Substitutions in a minibinder against a bacterial MIP18 family-like domain-containing protein

Target sequence: MVAEKEVWEALKQVIDPELGVNIVDLGLVYEVHCTPEGRVQVKMTMTTPACPLSRYLTDAVEAALWRLDGVSAVDVQLVWDPPWHAGMMTEEAKRALGWIR

Starting minibinder: DRREKERILRLLREIEEIGRARGREDEVEEAVRIFREFLDEDEFSRRETLMLRSANIMLYSWVNAYRRGSISFEELIEGLDELKEFIRRRAR

Structure prediction before any mutation:
Amino acid sequence: MVAEKEVWEALKQVIDPELGVNIVDLGLVYEVHCTPEGRVQVKMTMTTPACPLSRYLTDAVEAALWRLDGVSAVDVQLVWDPPWHAGMMTEEAKRALGWIR
Amino acid sequence: DRREKERILRLLREIEEIGRARGREDEVEEAVRIFREFLDEDEFSRRETLMLRSANIMLYSWVNAYRRGSISFEELIEGLDELKEFIRRRAR
């Protein structure tokens, strides 16, 4: 019912407020699973464990996923292993931050 | 602002400890020095303040990942080298 590709695209619209880059290009989304019944399951992390905006970010993810056609349930799980590091960013994210050329 | 500087200074001390524990202080020395020189400014522009926040997040991520065994010392050094060049470009 819900295509995994559409989930990834929706997640690319969610911006990390601390870095100003979408969470997919930051490498914060570890797993995406969609069931035939329309349940969307996302495992993701934060750039720091003490991020005061973690609730804002998880709420934004849930909102983005609920806008997709065919979604019957949304399950966003914050995980801390493996710990995120800046090397997990795509080249696009690194360029956006001025990190590389 | 003052808090961001304090956090970065603690991370730089941790990086120095990591280098010392491995007998490879020379490999982190230049990056630590460049950061300390950048932090010596009395006032920061808006752009420099955003750099401090980004730098804090990135330094934390590498130190934390190294201490948890997720990245190698070589990967930590690569991250530090990228960040020092980032600081050099923006400080001009």
């Amino acid at each position: 019912m819900v295509a995994e590709k559409e989930v990834w695209e929706a997640l690319k619209q969610v911006i990390d407020p601390e870095l100003g880059v979408n969470i997919v290009d930051l490498g914060l989304v570890y797993e995406v699973h969609c069931t035939p019944e329309g349940r969307v399951q996302v495992k993701m992390t934060m750039t720091t464990p003490a991020c005061p905006l973690s609730r804002y970010l998880t709420d934004a993810v849930e909102a983005a996923l609920w806008r997709l056609d065919g979604v019957s349930a949304v399950d966003v799980q914050l995980v801390w292993d493996p710990p995120w590091h800046a090397g997990m960013m795509t080249e696009e994210a690194k360029r956006a931050l001025g990190w590389i050329r | 602002d003052r808090r961001e500087k304090e956090r970065i200074l603690r991370l730089l001390r941790e990086i120095e400890e990591i280098g010392r524990a491995r007998g490879r202080e020379d490999e982190v020395e230049e990056a630590v020095r460049i950061f300390r020189e950048f932090l010596d400014e009395d006032e920061f522009s808006r752009r420099e303040t955003l750099m401090l926040r980004s730098a804090n997040i990135m330094l934390y991520s590498w130190v934390n990942a190294y201490r948890r065994g997720s990245i190698s010392f070589e990967e930590l050094i690569e991250g530090l080298d990228e960040l020092k060049e980032f600081i050099r470009r923006r400080a001009r």

All structures here are predicted, and every binding outcome is computed from them rather than measured.

1. Mutant R53H, N64D, F86N has weaker predicted binding than the starting design, which stays the incumbent. In the binder's fourth helix, F86 lies against target G98 and W99; the smaller, polar N86 still meets W99 and hydrogen-bonds to its backbone. In the third helix, H53 loses a faint touch on target E18, and D64 grazes target P83 as N64 does. Binder F35 and R47 gain contacts, but R68 loses its hydrogen bond to target W80 and its salt bridge with target D81, and R89 loses its bond to the target's W99 backbone. Removing the aromatic ring may contribute, though no substitution is isolated.

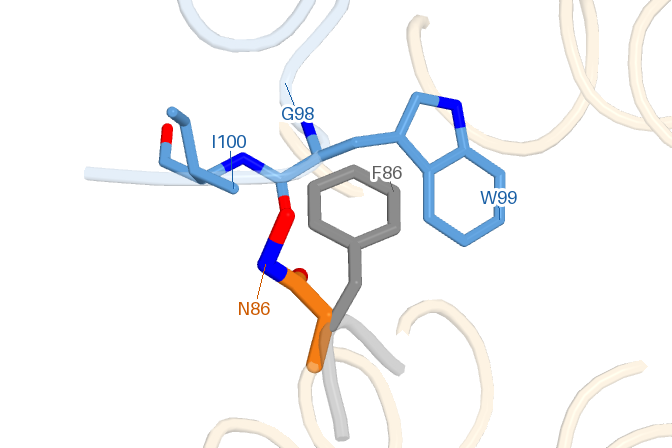
F86N near target G98, W99 and I100, with the old binder laid onto the new pose, the old side chain gray, the new one orange and target residues blue. Each close-up shows one of several predicted models, with close polar atoms joined by dashes; the text goes by what most predictions agree on, which may be fewer bonds.

2. L50R with F86W, against the incumbent: the predicted advantage goes to the mutant, which becomes the new incumbent. Position 50 has no stable target contact as leucine or arginine. W86 keeps the aromatic packing on target W99 and adds a hydrogen bond to the backbone of target G98, while binder R68 loses its salt bridge with target D81. An indole offers both a broad face and a hydrogen-bond donor, making F86W the likelier cause, although the pair is only tested together.

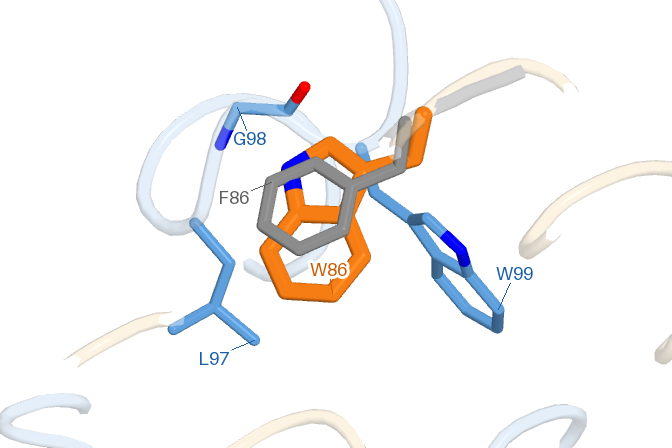
F86W beside target L97, G98 and W99.

3. The A65I and L83Y changes hurt predicted binding badly and are dropped. In the incumbent, A65 in the third helix rests against target H85, and L83 in the fourth just brushes target W99. The mutant yields no reliable model of the complex. Both substitutions add bulk, so crowding is plausible, but either could be responsible.

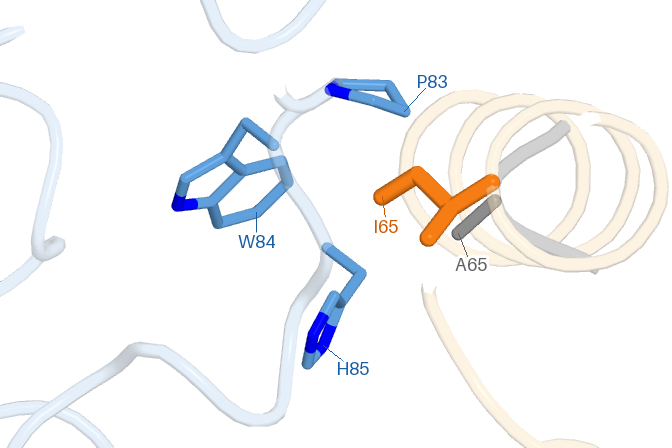
A65I near target P83, W84 and H85, with the mutant laid onto the earlier design's pose.

4. Carrying R90H, the binder is predicted to bind about as well as the incumbent, which is retained. Neither side chain at this loop position near the binder's C-terminus holds a lasting target contact, which probably explains the tolerance. Binder W86 switches its backbone hydrogen bond from target G98 to L97, apparently at no cost.

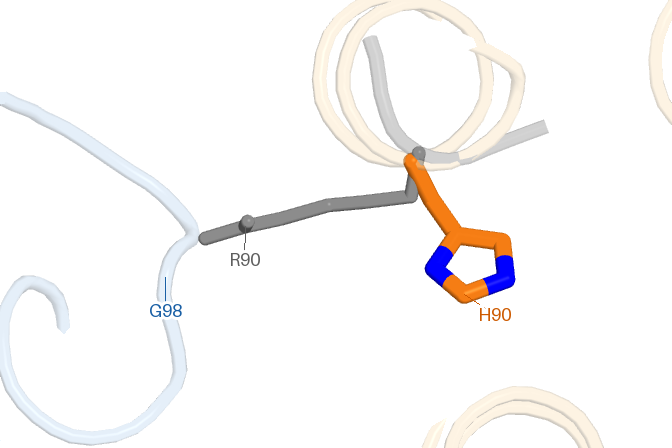
R90H with target G98.

5. Mutant S70D, R89E shows sharply diminished predicted binding and is set aside. In the incumbent, loop residue S70 sits against target P83, while R89 in the fourth helix hydrogen-bonds to the backbone of target W99 despite the like charge of target R101 nearby. The mutant cannot be placed on the target with confidence. Glutamate might seem a better neighbor for R101, but it cannot donate a hydrogen bond to a backbone carbonyl, and aspartate puts a charge against a nonpolar proline. Either could explain the loss.

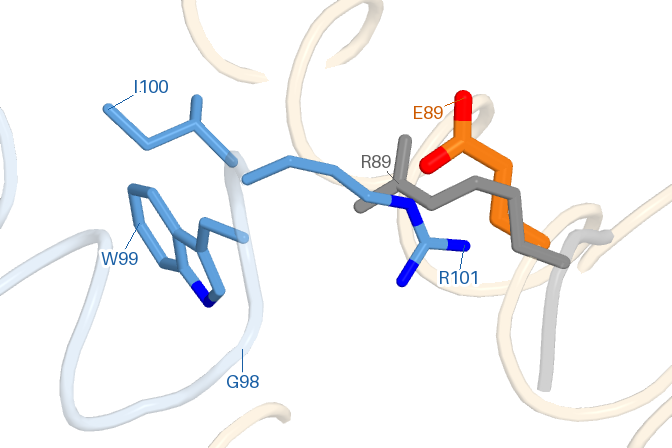
R89E near target G98, W99, I100 and R101.

6. I57A with W62L, against the incumbent: the incumbent keeps its place by a wide predicted margin. Both positions lie in the third helix, where I57 packs against target L19 and W84, and W62 covers target H85, A86 and W99. No dependable complex emerges for the mutant. Shrinking both side chains probably removes too much buried surface, though their separate costs are unknown.

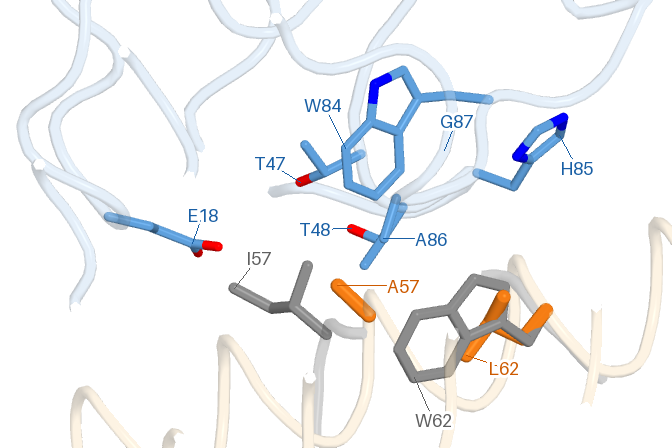
I57A and W62L among target E18, T47, T48, W84, H85, A86 and G87.

7. The I57Y change is predicted to hurt binding severely and is not kept. It replaces the isoleucine lying against target L19 and W84, and the prediction no longer settles on a bound arrangement. Here position 57 alone is responsible. The site seems to suit a medium aliphatic side chain, with tyrosine too long or too polar and alanine, in the previous mutant, possibly too small.

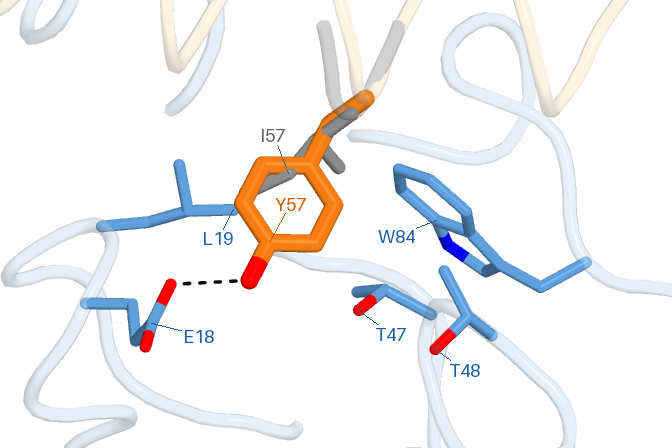
I57Y near target E18, L19, T47, T48 and W84.

8. Carrying E82R, the binder is predicted to be far weaker than the incumbent, which stands. E82, in the fourth helix, packs against target W99; with arginine there is no trustworthy complex to inspect. That packing alone does not explain so large a loss. Charge may, since this stretch of the target carries K94 and R101, which could favor an acid and repel another positive group.

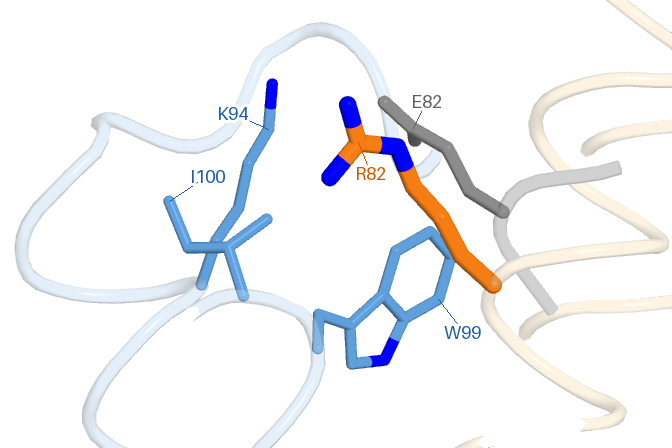
E82R near target K94, W99 and I100.

9. Mutant W62Y has enhanced predicted binding and takes over as the incumbent. Tyrosine keeps the tryptophan's contacts with target H85 and A86, gives up target W99, and now both touches target G87 and hydrogen-bonds to its backbone. Binder W86 meanwhile loses its bond to target G98. The gain belongs to this one substitution, probably because the ring preserves packing while its hydroxyl reaches the backbone exposed at a glycine.

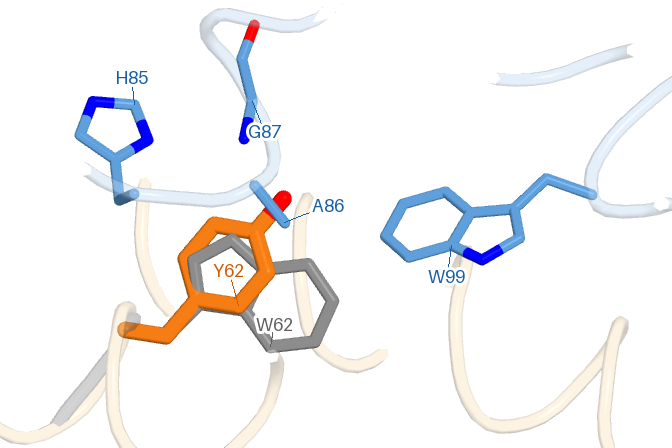
W62Y beside target H85, A86, G87 and W99.

10. S61D with R89E, against the incumbent: a large predicted advantage to the incumbent, so neither substitution is adopted. S61, in the third helix, fits against target W84 and H85 and hydrogen-bonds to the backbone of target A86. Binder R89 bonds to the backbone at target G98 and W99. The mutant has no credible docked model. Burying a carboxylate in the serine's place is likely to be costly, but R89E also appears in mutant 5 and could account for both losses.

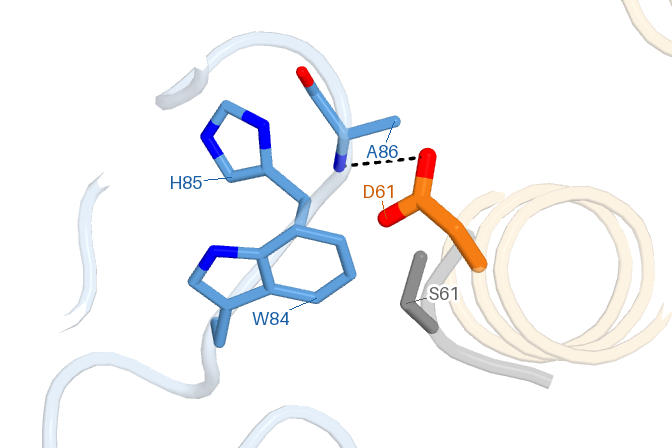
S61D near target W84, H85 and A86.

11. The W86R change greatly hurts predicted binding, and the tryptophan stays. In the incumbent, W86 packs on target W99 and hydrogen-bonds to the backbone of target L97. R86 still meets W99, and both touches and hydrogen-bonds to target G98, while binder Y62 loses its packing on target G87. These similar contacts hardly explain the size of the drop. A rigid aromatic face may suit W99 better than a flexible, charged chain, which also fits the results with F86N and F86W.

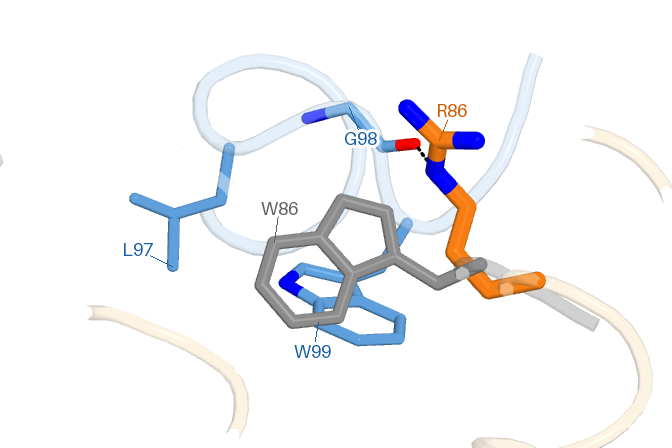
W86R beside target L97, G98 and W99.

12. Carrying M58I, the binder is predicted to be much the same as the incumbent, and methionine is retained. At this third-helix position, either side chain packs against target A86 and W99. Nonpolar contact seems to be enough here, without methionine's particular length or sulfur.

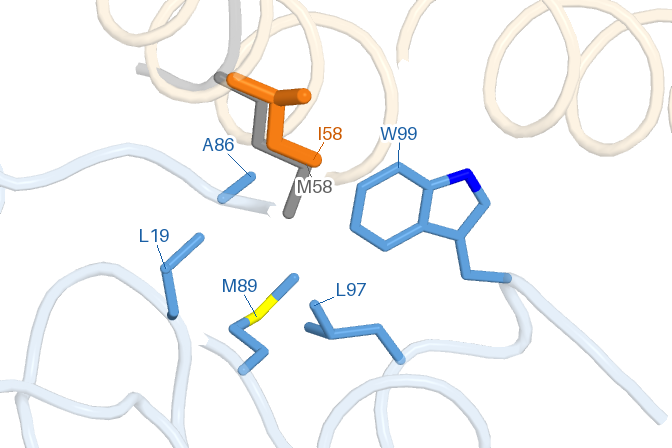
M58I among target L19, A86, M89, L97 and W99.

13. Mutant M58S, A65Y, R89Q has greatly diminished predicted binding and is discarded. In the incumbent, M58 meets target A86 and W99, A65 meets target H85, and R89 bonds to the backbone at target G98 and W99. The mutant's placement is too uncertain to read contacts from. A polar residue at 58, bulk at 65 and a shorter, neutral donor at 89 are all possible causes. The result echoes mutant 3, which also enlarges A65.

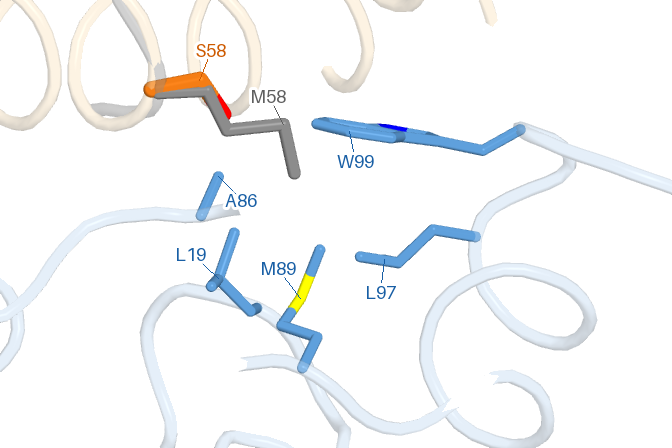
M58S near target L19, A86, M89, L97 and W99, with the mutant laid onto the earlier design's pose.

14. S70A against the incumbent is a predicted tie, so serine remains. Alanine rests on target P83 just as serine does, although binder Y62 loses its packing on target G87. The hydroxyl at 70 appears dispensable, and a small neutral side chain seems sufficient beside the proline.

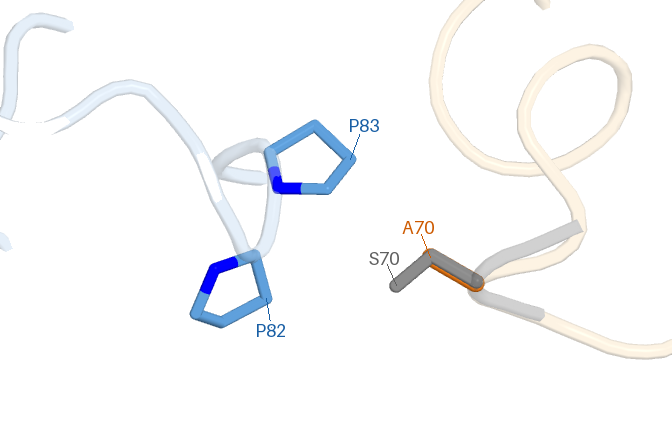
S70A beside target P82 and P83.

15. The D26E, S54T and M58A changes together help predicted binding, and this mutant becomes the incumbent. Position 26, in the second helix, has no steady contact with the target either way. In the third helix, T54 packs against target L19, which serine only grazes, plausibly thanks to the added methyl. A58 keeps contact with target W99 but loses target A86, and binder E82 gains contact with target K94. No single substitution can be credited, but position 58 evidently need not be large in this setting.

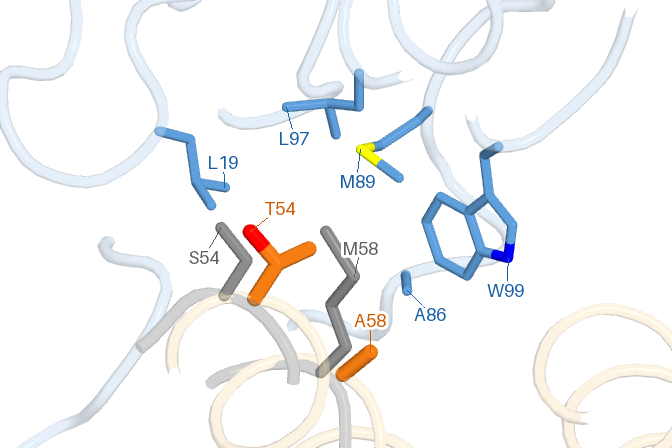
M58A and S54T among target L19, A86, M89, L97 and W99.

16. Carrying S61V, R68Y and E82V, the binder is predicted to be far weaker than the incumbent, which holds. In the incumbent, S61 lies against target W84 and H85 and bonds to the target's A86 backbone, R68 packs on target P83, and E82 packs on target K94 and W99, forming a salt bridge with the lysine. The mutant gives no convincing complex. The valines remove a hydroxyl and an acid, and tyrosine changes the shape presented to P83. The causes cannot be separated, but the loss agrees with the earlier ones involving positions 61 and 82.

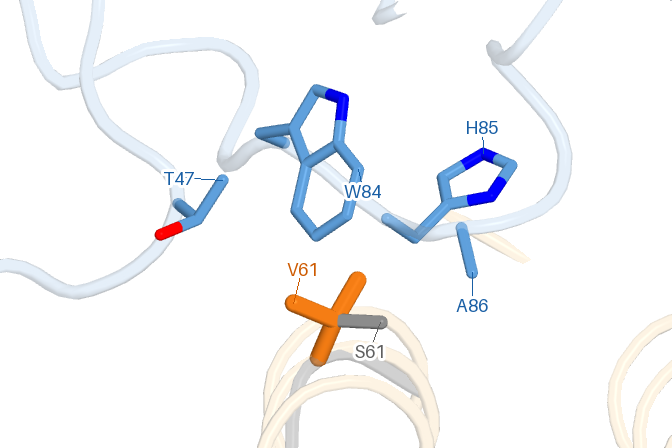
S61V near target T47, W84, H85 and A86, with the mutant laid onto the earlier design's pose.

The best design overall is mutant 15, which carries D26E, L50R, S54T, M58A, W62Y and F86W. Its predicted binding is far better than the starting design's, and its interface is modelled with confidence.

Final minibinder: DRREKERILRLLREIEEIGRARGREEEVEEAVRIFREFLDEDEFSRRETRMLRTANIALYSYVNAYRRGSISFEELIEGLDELKEWIRRRAR

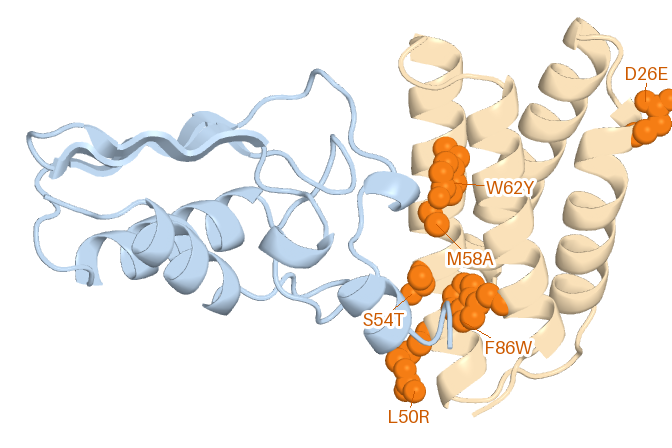
The whole final complex, with the target pale blue, the binder pale orange and side chains that differ from the start as orange spheres.

The predictions favor a binder whose third helix lies along target P83 to G87 and reaches target L19, while its fourth helix holds the stretch around target W99. On the third helix, they favor a medium aliphatic residue at 57 against target L19 and W84, and tyrosine at 62 to cover target H85 and A86 and bond to the G87 backbone. The best design also keeps a small hydroxyl side chain at 61 for the target's A86 backbone, alanine at 65 against target H85, and threonine at 54 against target L19, though these preferences rest on combined substitutions. Binder position 58 accepts nonpolar residues of different sizes, and 70 accepts serine or alanine.

On the fourth helix, the predictions favor an aromatic residue at 86, with tryptophan offering both packing on target W99 and a backbone hydrogen bond, and glutamate at 82 beside target K94. Arginine at 89 is worth keeping as a donor to the target backbone, although it is never changed alone. The clearest things to avoid are tyrosine at 57 and arginine at 82 or 86, each strongly disfavored by itself. Acids at 61, 70 or 89, bulk at 65, and shrinking 57 and 62 together are also suspect, on the weaker evidence of mutants with several substitutions.